# Mutations at the interface of an antibody Fv and an ABM domain-containing protein

The target is an ABM domain-containing protein.

Target sequence: MSTDNNQIILNIRFKIKPGKKEAFRESLFAMISNFKSEPAFVNAIVSDDLDHSDDLVIYEIWQGTRESWVQHELTKPYRAEYEGALTNLIDDRIVSWLEPVGEWGSTLTNVRQ

Starting Fv, with heavy (H:) and light (L:) chains each numbered sequentially: VH: QVQLVQSGAEVKKPGASVKVSCKASGYTFTDYSHHWVRQAPGQGLEWIGKIDLEKDKTHFNQKFEDRATLTVDRSTSTVYMELSSLRSEDTAVYYCAKEYKLYFDYWGQGTTVTVSS VL: DIQMTQSPSSLSASVGDRVTITCRTSGNILEYLAWYQQKPGKAPKLLIYNALFLQDAVPSRFSGSGSGTDYTLTISSLQPEDFATYYCQHLNAYSATFGGGTKVEIK

Backbone model:
């Protein structure tokens, strides 16, 4: 069974500046901590890249479309400090806008905080 | 009816300072950041800086950091931009603008500053 | 520091033409981009916010598109009142940057 077409996924790879990974992770997690209050938020997973130690990847699932996400979530005030700090913390972010086509498995635990 | 009304044209000599005012009305002045942008004759838009009234902080384009000062009078809902050590290259129209959700929704009418010897 | 490269710097077109203006950024700005129209002797006016959305009272012939580092303003059928200079802009909590501008002239 395919996934619900009311969902949109952002998969973002951050190319973090040398020596800035801890500071960036703190900024990102502070921003993400607001997601639980958003009605459209479904789930987010932040991962280290085992082959590229200065990379961090977030996979985030939201209800809605790309247009509704840009309209409603991009303007949230809690994003402002995070967005403003990026040029000092990362070299690049690579954003993929994805639509689910299938889902298998169980929910992740929250032990990684 | 949101309005940003700027002070009148100024003529200055090199080395002087200029102070341009921007009076806001029609919204809660302290809820929003205010920006200054200039435009030299025949040229594009150049950002000077902003004042964030909620956080009581200023930020500047590095080019202007040593010469520009932004201040406010909360009782009159007025933002001021002062640019010191004026040069002929500072001849421009100076605009104030209101920020809303990371874009400028309203602009002042502009103030022409002419720097000539 | 995000650099904004706007092209073309100028163009001439006839009434009714489709006009496309591009803005390329030095880093991914995640649709934090606005488009402004400026007529001679006037302050700029907001057309498009967050890359995609029309400001109130802006004619529907204007549209914004793009993502990441590549953004486009389109005028689907150019009108005489569209003779103006257009600017893209990125703003974050600390700074703002404008593109160099695109002057649209009616042929």
């Amino acid at each position: 069974m395919s996934t619900d077409n009311n969902q949109i996924i952002l998969n973002i790879r951050f190319k973090i500046k040398p020596g800035k990974k801890e500071a960036f992770r703190e900024s990102l997690f502070a921003m993400i901590s607001n997601f639980k209050s958003e009605p459209a938020f479904v789930n987010a997973i932040v991962s280290d890249d085992l082959d590229h130690s200065d990379d961090l990847v977030i996979y985030e699932i939201w209800q809605g479309t790309r247009e509704s996400w840009v309209q409603h979530e991009l303007t949230k005030p809690y994003r402002a400090e995070y967005e403003g700090a990026l040029t000092n913390l990362i070299d690049d972010r690579i954003v993929s806008w994805l639509e689910p086509v299938g889902e298998w498995g169980s929910t992740l635990t929250n032990v990684r905080q | 009816q949101v309005q940003l009304v700027q002070s009148g044209a100024e003529v200055k000599k090199p080395g002087a300072s200029v102070k341009v005012s921007c009076k806001a009305s029609g919204y809660t002045f302290t809820d929003y950041s205010h920006h200054w942008v200039r435009q030299a004759p025949g040229q594009g838009l150049e950002w000077i800086g902003k004042i964030d009234l909620e956080k009581d902080k200023t930020h500047f384009n590095q080019k202007f950091e040593d010469r520009a000062t932004l201040t406010v009078d909360r009782s009159t809902s007025t933002v001021y931009m002062e640019l010191s050590s004026l040069r002929s290259e500072d001849t421009a129209v100076y605009y104030c603008a209101k920020e809303y959700k990371l874009y400028f929704d309203y602009w002042g009418q502009g103030t022409t500053v002419t720097v000539s010897s | 520091d995000i650099q904004m490269t706007q092209s073309p710097s100028s163009l001439s077109a006839s009434v009714g033409d489709r006009v496309t203006i591009t803005c390329r950024t030095s880093g991914n700005i995640l649709e934090y981009l606005a488009w402004y129209q400026q007529k001679p002797g006037k302050a700029p006016k907001l057309l498009i916010y967050n890359a995609l959305f029309l400001q109130d009272a802006v004619p529907s012939r204007f549209s914004g598109s793009g993502s990441g580092t590549d953004y486009t303003l389109t005028i689907s059928s150019l009108q005489p009142e569209d003779f103006a200079t257009y600017y893209c802009q990125h703003l974050n909590a600390y700074s703002a940057t404008f593109g160099g501008g695109t002057k649209v002239e009616i042929k």

Every structure and effect described here comes from computational prediction, and none has been confirmed by experiment.

## CDR-L1 and the neighbouring CDR-L3

The first mutant carries L:L30I. In the starting Fv, which serves as the initial working design, this CDR-L1 leucine rests against target residues (written without a prefix) W69, L74, R93 and V95, where a helix, a loop and a strand meet. L:L30I is likely a setback. The mutant cannot be placed on the target with confidence, so its contacts are unknown. Isoleucine is as large and as hydrophobic as leucine but branches at the β-carbon, which suggests that the site tolerates bulk near the backbone poorly.

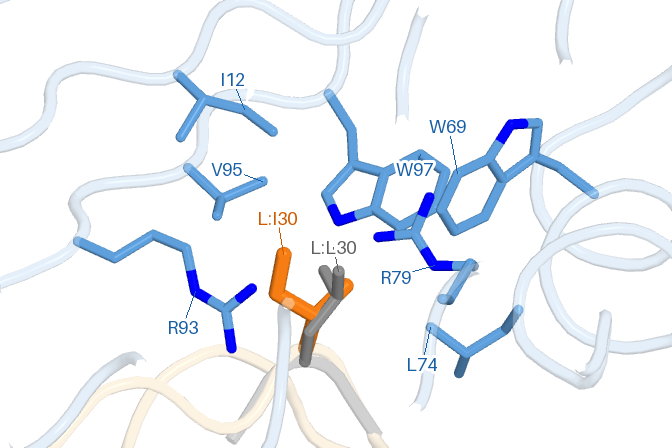
L:L30I beside target residues W69, L74, R93 and V95, with the old side chain in gray, the new one in orange and the target's residues in blue. Only one of the repeated predictions is pictured each time, with dashes for its possible hydrogen bonds; some don't hold up in repeat predictions, and the text doesn't count them.

The next mutant combines L:L30V, at the same site, with L:Y94W, which replaces a CDR-L3 tyrosine lying against G84 in a target helix. The complex bearing both mutations is likely far looser than that of the working design. No reliable binding geometry emerges. Valine is β-branched and shorter than leucine, while tryptophan needs more room than tyrosine, so either could be responsible.

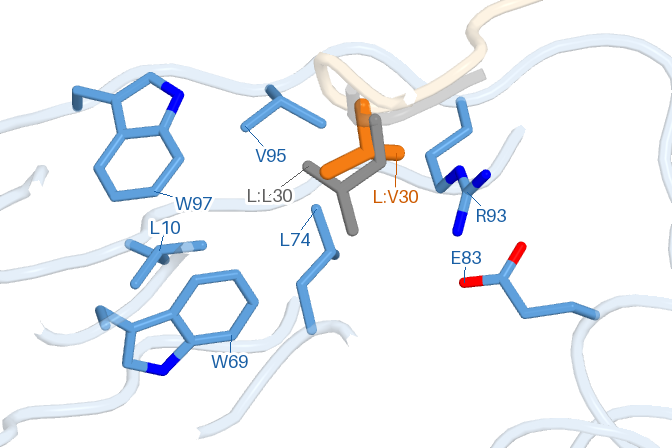
L:L30V with target residues including W69, L74, R93 and V95.

L:Y32F and L:N92H are made together. L:Y32 in CDR-L1 touches L74 and E83 and forms hydrogen bonds with R79 and the backbone of L74, while L:N92 in CDR-L3 lies against G84. Relative to the working design, the pair is predicted to reduce binding sharply. The arrangement of the complex becomes uncertain. Phenylalanine keeps a bulky ring without the hydroxyl that lets it form hydrogen bonds, and histidine brings a ring close to the helix at G84, but the two effects cannot be separated.

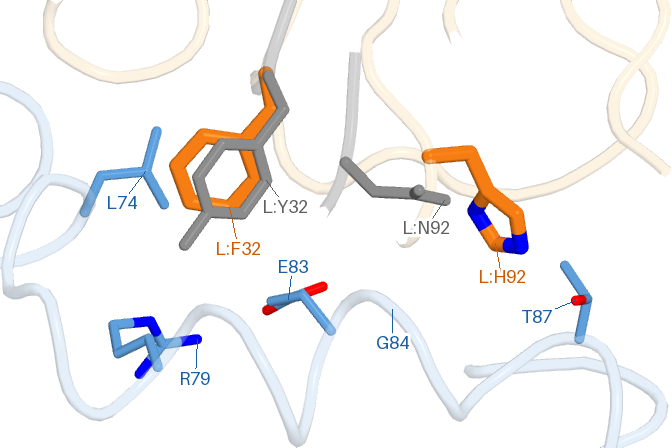
L:Y32F and L:N92H, laid onto the earlier design's pose, with target residues L74, R79, E83, G84 and T87.

L:L30R puts a long, charged side chain in place of the leucine that meets W69, L74, R93 and V95. With it in place, the target is predicted to be engaged far less well than by the working design. The model finds no dependable placement for this mutant. A plausible reason is that arginine carries a positive charge into a largely nonpolar patch, next to the like charge of R93.

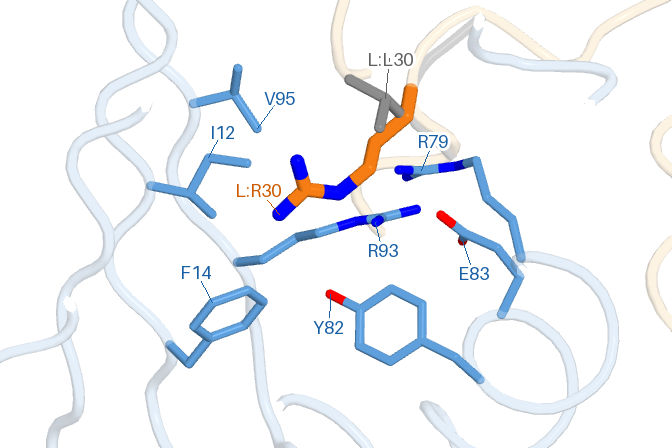
L:L30R, laid onto the earlier design's pose, among target residues including I12, R79, E83, R93 and V95.

L:Y32E replaces the tyrosine that contacts L74, R79 and E83 with an acidic residue. If this mutation is made, binding is likely to be much poorer. The modelled complex is too uncertain to assign contacts. Glutamate could in principle pair with R79, but it offers L74 little nonpolar surface and may be repelled by E83.

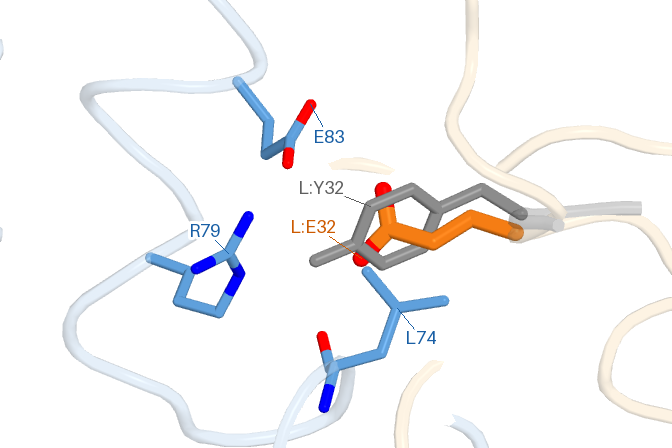
L:Y32E with target residues L74, R79 and E83.

## CDR-L2 and the edges of the light-chain surface

L:F53K alters a CDR-L2 phenylalanine that lies across E67, V70 and Q71 on a target helix. Predicted binding deteriorates severely against the working design, and the mutant has no well-defined position on the target. Although lysine might reach the acidic E67, its flexible chain is probably a poor substitute for a flat ring covering V70 and the adjacent side chains.

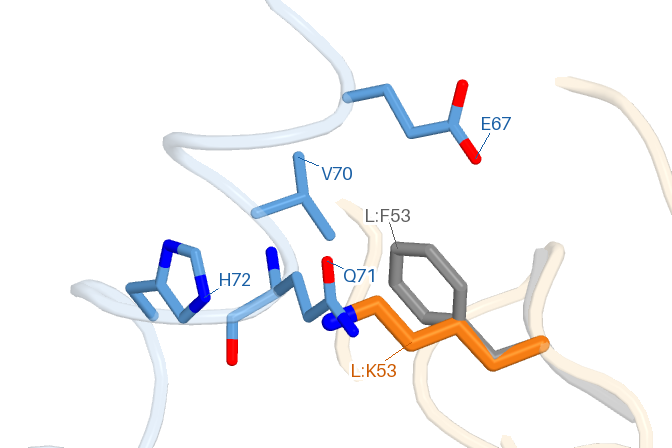
L:F53K, laid onto the earlier design's pose, with target residues E67, V70, Q71 and H72.

Two asparagines change in the mutant bearing L:N28Q and L:N92V. L:N28 in CDR-L1 rests against R93 and bonds to it through its own backbone, and L:N92 touches G84. The combination is likely a major setback. No trustworthy structure results, and the old contacts do not explain why, since glutamine retains the same backbone groups. Its extra length could matter, as could the loss of a polar amide at L:92.

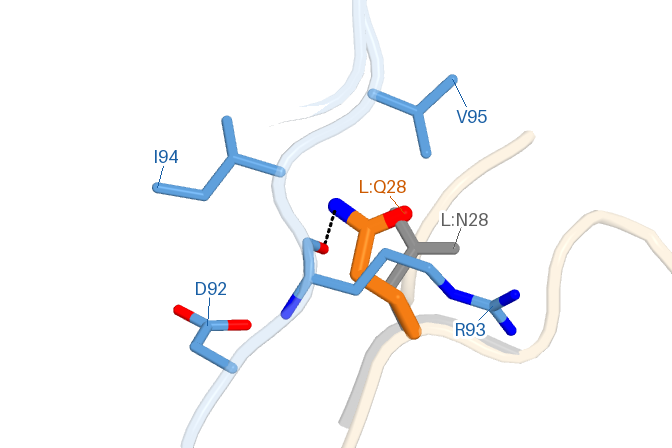
L:N28Q with target residues D92, R93, I94 and V95.

L:L52I and L:A93V each introduce a β-branched residue. L:L52 in CDR-L2 contacts V70, and L:A93 in CDR-L3 contacts A80. The complex formed with this mutant is likely about as tight as that of the working design, and neither mutation is kept. The isoleucine makes no persistent contact with the target, while the valine meets G84, one helical turn beyond A80. Both positions may have some latitude, although a loss at one could be masking a gain at the other.

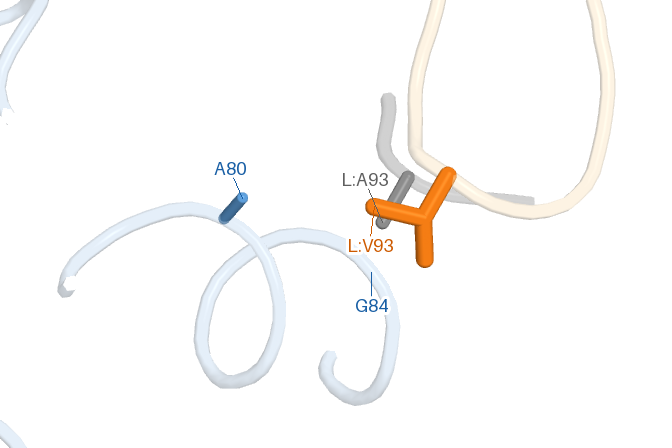
L:A93V with target residues A80 and G84.

L:F53W enlarges the aromatic ring that covers E67, V70 and Q71. Relative to the working design, it is expected to reduce binding greatly. The prediction does not settle on a credible complex. Taken with the lysine result, this suggests that the site depends on the particular size and shape of phenylalanine, and that aromatic character alone is insufficient.

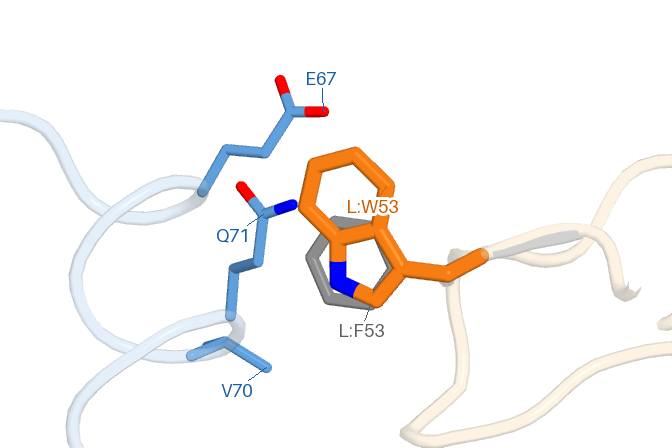
L:F53W, laid onto the earlier design's pose, with target residues E67, V70 and Q71.

L:Y94L exchanges the tyrosine over G84 for an aliphatic residue. With leucine in place, the target is predicted to be engaged much less well, and the position of the Fv is left unresolved. Glycine exposes a flat stretch of helix that may suit a tyrosine ring better than a branched chain. The earlier tryptophan mutant is consistent with a specific need for tyrosine, but it also carried L:L30V.

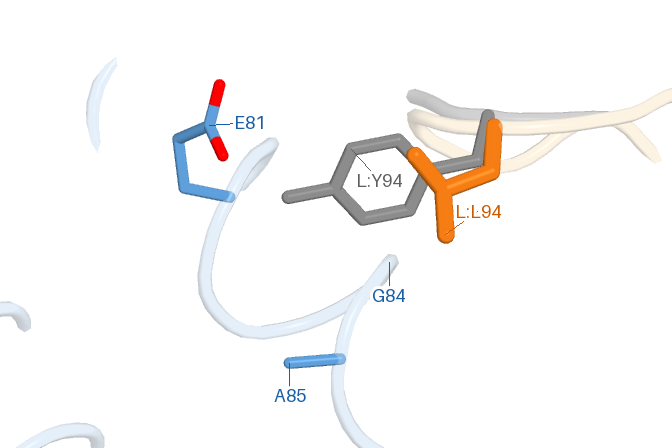
L:Y94L, laid onto the earlier design's pose, with target residues E81, G84 and A85.

## The L74 loop and its flanking helices

L:Y32L places a smaller, nonpolar side chain where tyrosine touches L74 and E83 and bonds to R79 and the L74 backbone. If this mutation is made, binding is likely to be much better, and the mutant becomes the working design. Leucine gives up the hydrogen bonds, keeps contact with L74 and E83, and also meets T75. Elsewhere, H:L102 in CDR-H3 comes against T75 and A80, framework residue L:Y49 gains a hydrogen bond to Q71, and L:N50 loses its contact with L74.

These wider changes suggest that a compact hydrophobic residue lets the Fv seat more closely. On this reading, the tyrosine's hydrogen bonds are dispensable once its ring is gone, whereas phenylalanine would retain the bulk and glutamate would bring an unsuitable charge.

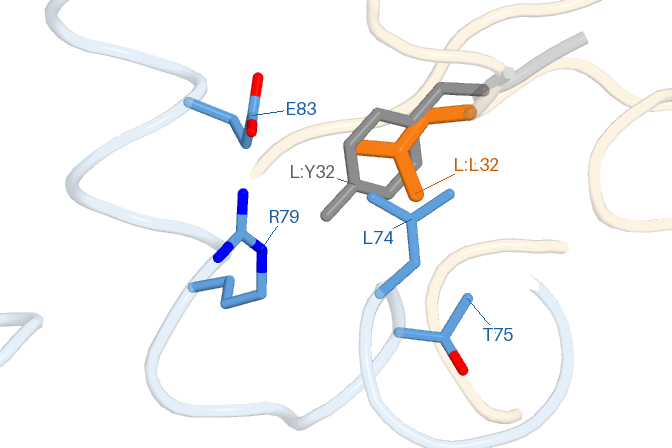
L:Y32L with target residues L74, T75, R79 and E83.

L:N50L and L:A93N are introduced on this new background. Here L:N50 in CDR-L2 donates a hydrogen bond to the backbone of V70, while L:A93 touches A80 and E81 and shares a backbone-to-backbone hydrogen bond with A80. Predicted binding falls steeply against the working design, and the contacts can no longer be read reliably. Leucine cannot form the side-chain bond of L:N50, and asparagine at L:93 may disturb a close backbone approach. Either or both could account for the loss.

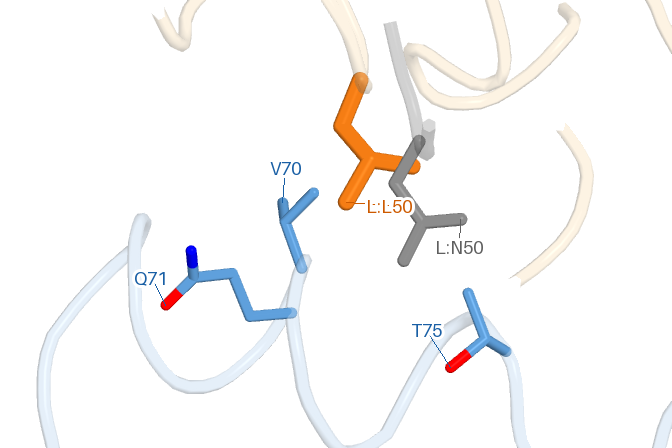
L:N50L with target residues V70, Q71 and T75.

The next mutant changes both chains, with H:L102F and L:L30M. H:L102 contacts T75 and A80, and L:L30 still sits against W69, L74, R93 and V95. The pair is likely an improvement, and both mutations enter the working design. Phenylalanine retains the leucine's contacts and extends to R79 and E83. Methionine keeps W69, R93 and V95 but exchanges L74 for the strand residue I12, and the neighbouring L:E31 loses its salt bridge with R66.

The ring probably covers more of the helix, while methionine may reach further into the nonpolar patch without the branching of isoleucine and valine or the charge of arginine. Neither mutation is tested alone, so the gain belongs to the pair.

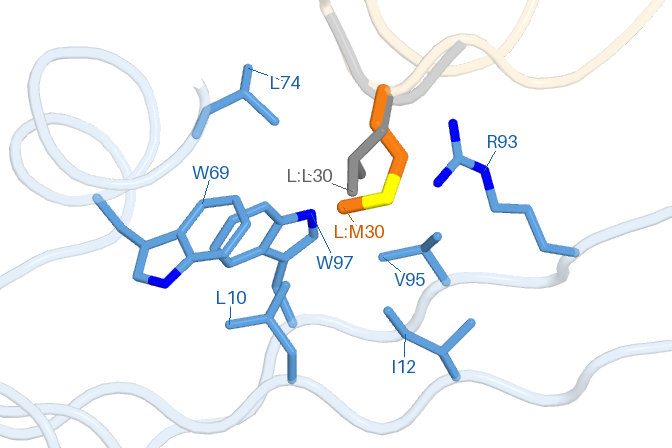
L:L30M among target residues including I12, W69, L74, R93 and V95.

## The charged target residues R66 and E81

L:E31Y replaces a CDR-L1 glutamate that now only grazes V70, L74 and W97. The complex with this mutant is likely tighter than with the working design, and the mutation is carried forward. Tyrosine forms a hydrogen bond with R66 and lies against V70 and W97. With the salt bridge already gone, removing the acid probably costs little, and tyrosine suits a mixed site by offering a ring to the nonpolar residues and a hydroxyl to the arginine.

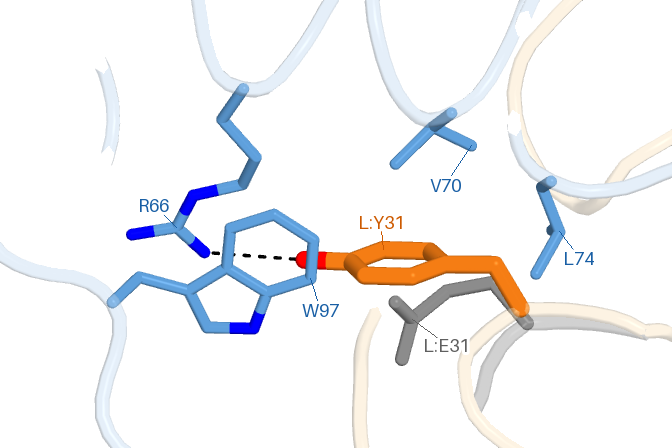
L:E31Y with target residues R66, V70, L74 and W97.

H:K55R exchanges one basic residue for another in CDR-H2, where lysine forms a salt bridge with E81. Relative to the working design, it does essentially nothing to predicted binding, and lysine is retained. Arginine forms the same salt bridge, which suggests that either cation serves here.

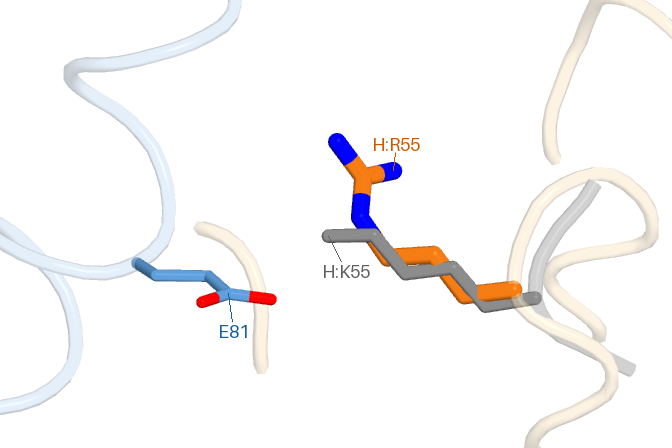
H:K55R with target residue E81.

## The assembled interface

The best design overall carries H:L102F, L:L30M, L:E31Y and L:Y32L. It is predicted to bind far better than the starting Fv, and its interface is modelled with confidence.

Final sequence: VH: QVQLVQSGAEVKKPGASVKVSCKASGYTFTDYSHHWVRQAPGQGLEWIGKIDLEKDKTHFNQKFEDRATLTVDRSTSTVYMELSSLRSEDTAVYYCAKEYKFYFDYWGQGTTVTVSS VL: DIQMTQSPSSLSASVGDRVTITCRTSGNIMYLLAWYQQKPGKAPKLLIYNALFLQDAVPSRFSGSGSGTDYTLTISSLQPEDFATYYCQHLNAYSATFGGGTKVEIK

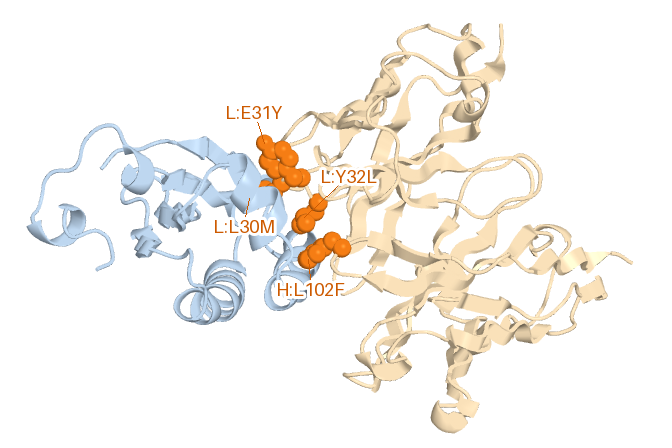
The whole final complex, with the target in pale blue, the binder in pale orange and the side chains that differ from the start as orange spheres.

## What the target asks of a binder

The predictions favor an interface centred on CDR-L1 and built from well-fitted nonpolar side chains. The clearest preference is for a compact hydrophobic residue, leucine, at L:32 against L74 and E83. Tyrosine is favored at L:31, where it spans R66, V70 and W97. Methionine at L:30, in the patch formed by I12, W69, R93 and V95, is favored jointly with phenylalanine at H:102, which covers T75, R79, A80 and E83.

Around this centre, the predictions favor keeping phenylalanine at L:53 over the V70 helix and tyrosine at L:94 over G84. Lysine or arginine at H:55 can pair with E81. The asparagines at L:28, L:50 and L:92 and the alanine at L:93 are reasonable to retain, although they are varied only in double mutants, and valine at L:93 appears tolerated on the starting background.

The predictions disfavor β-branching or a positive charge at L:30, an acid at L:32, lysine or tryptophan at L:53, and leucine at L:94. A charged target residue nearby is not enough reason to supply the opposite charge, since much of this surface appears to reward shape and nonpolar contact more.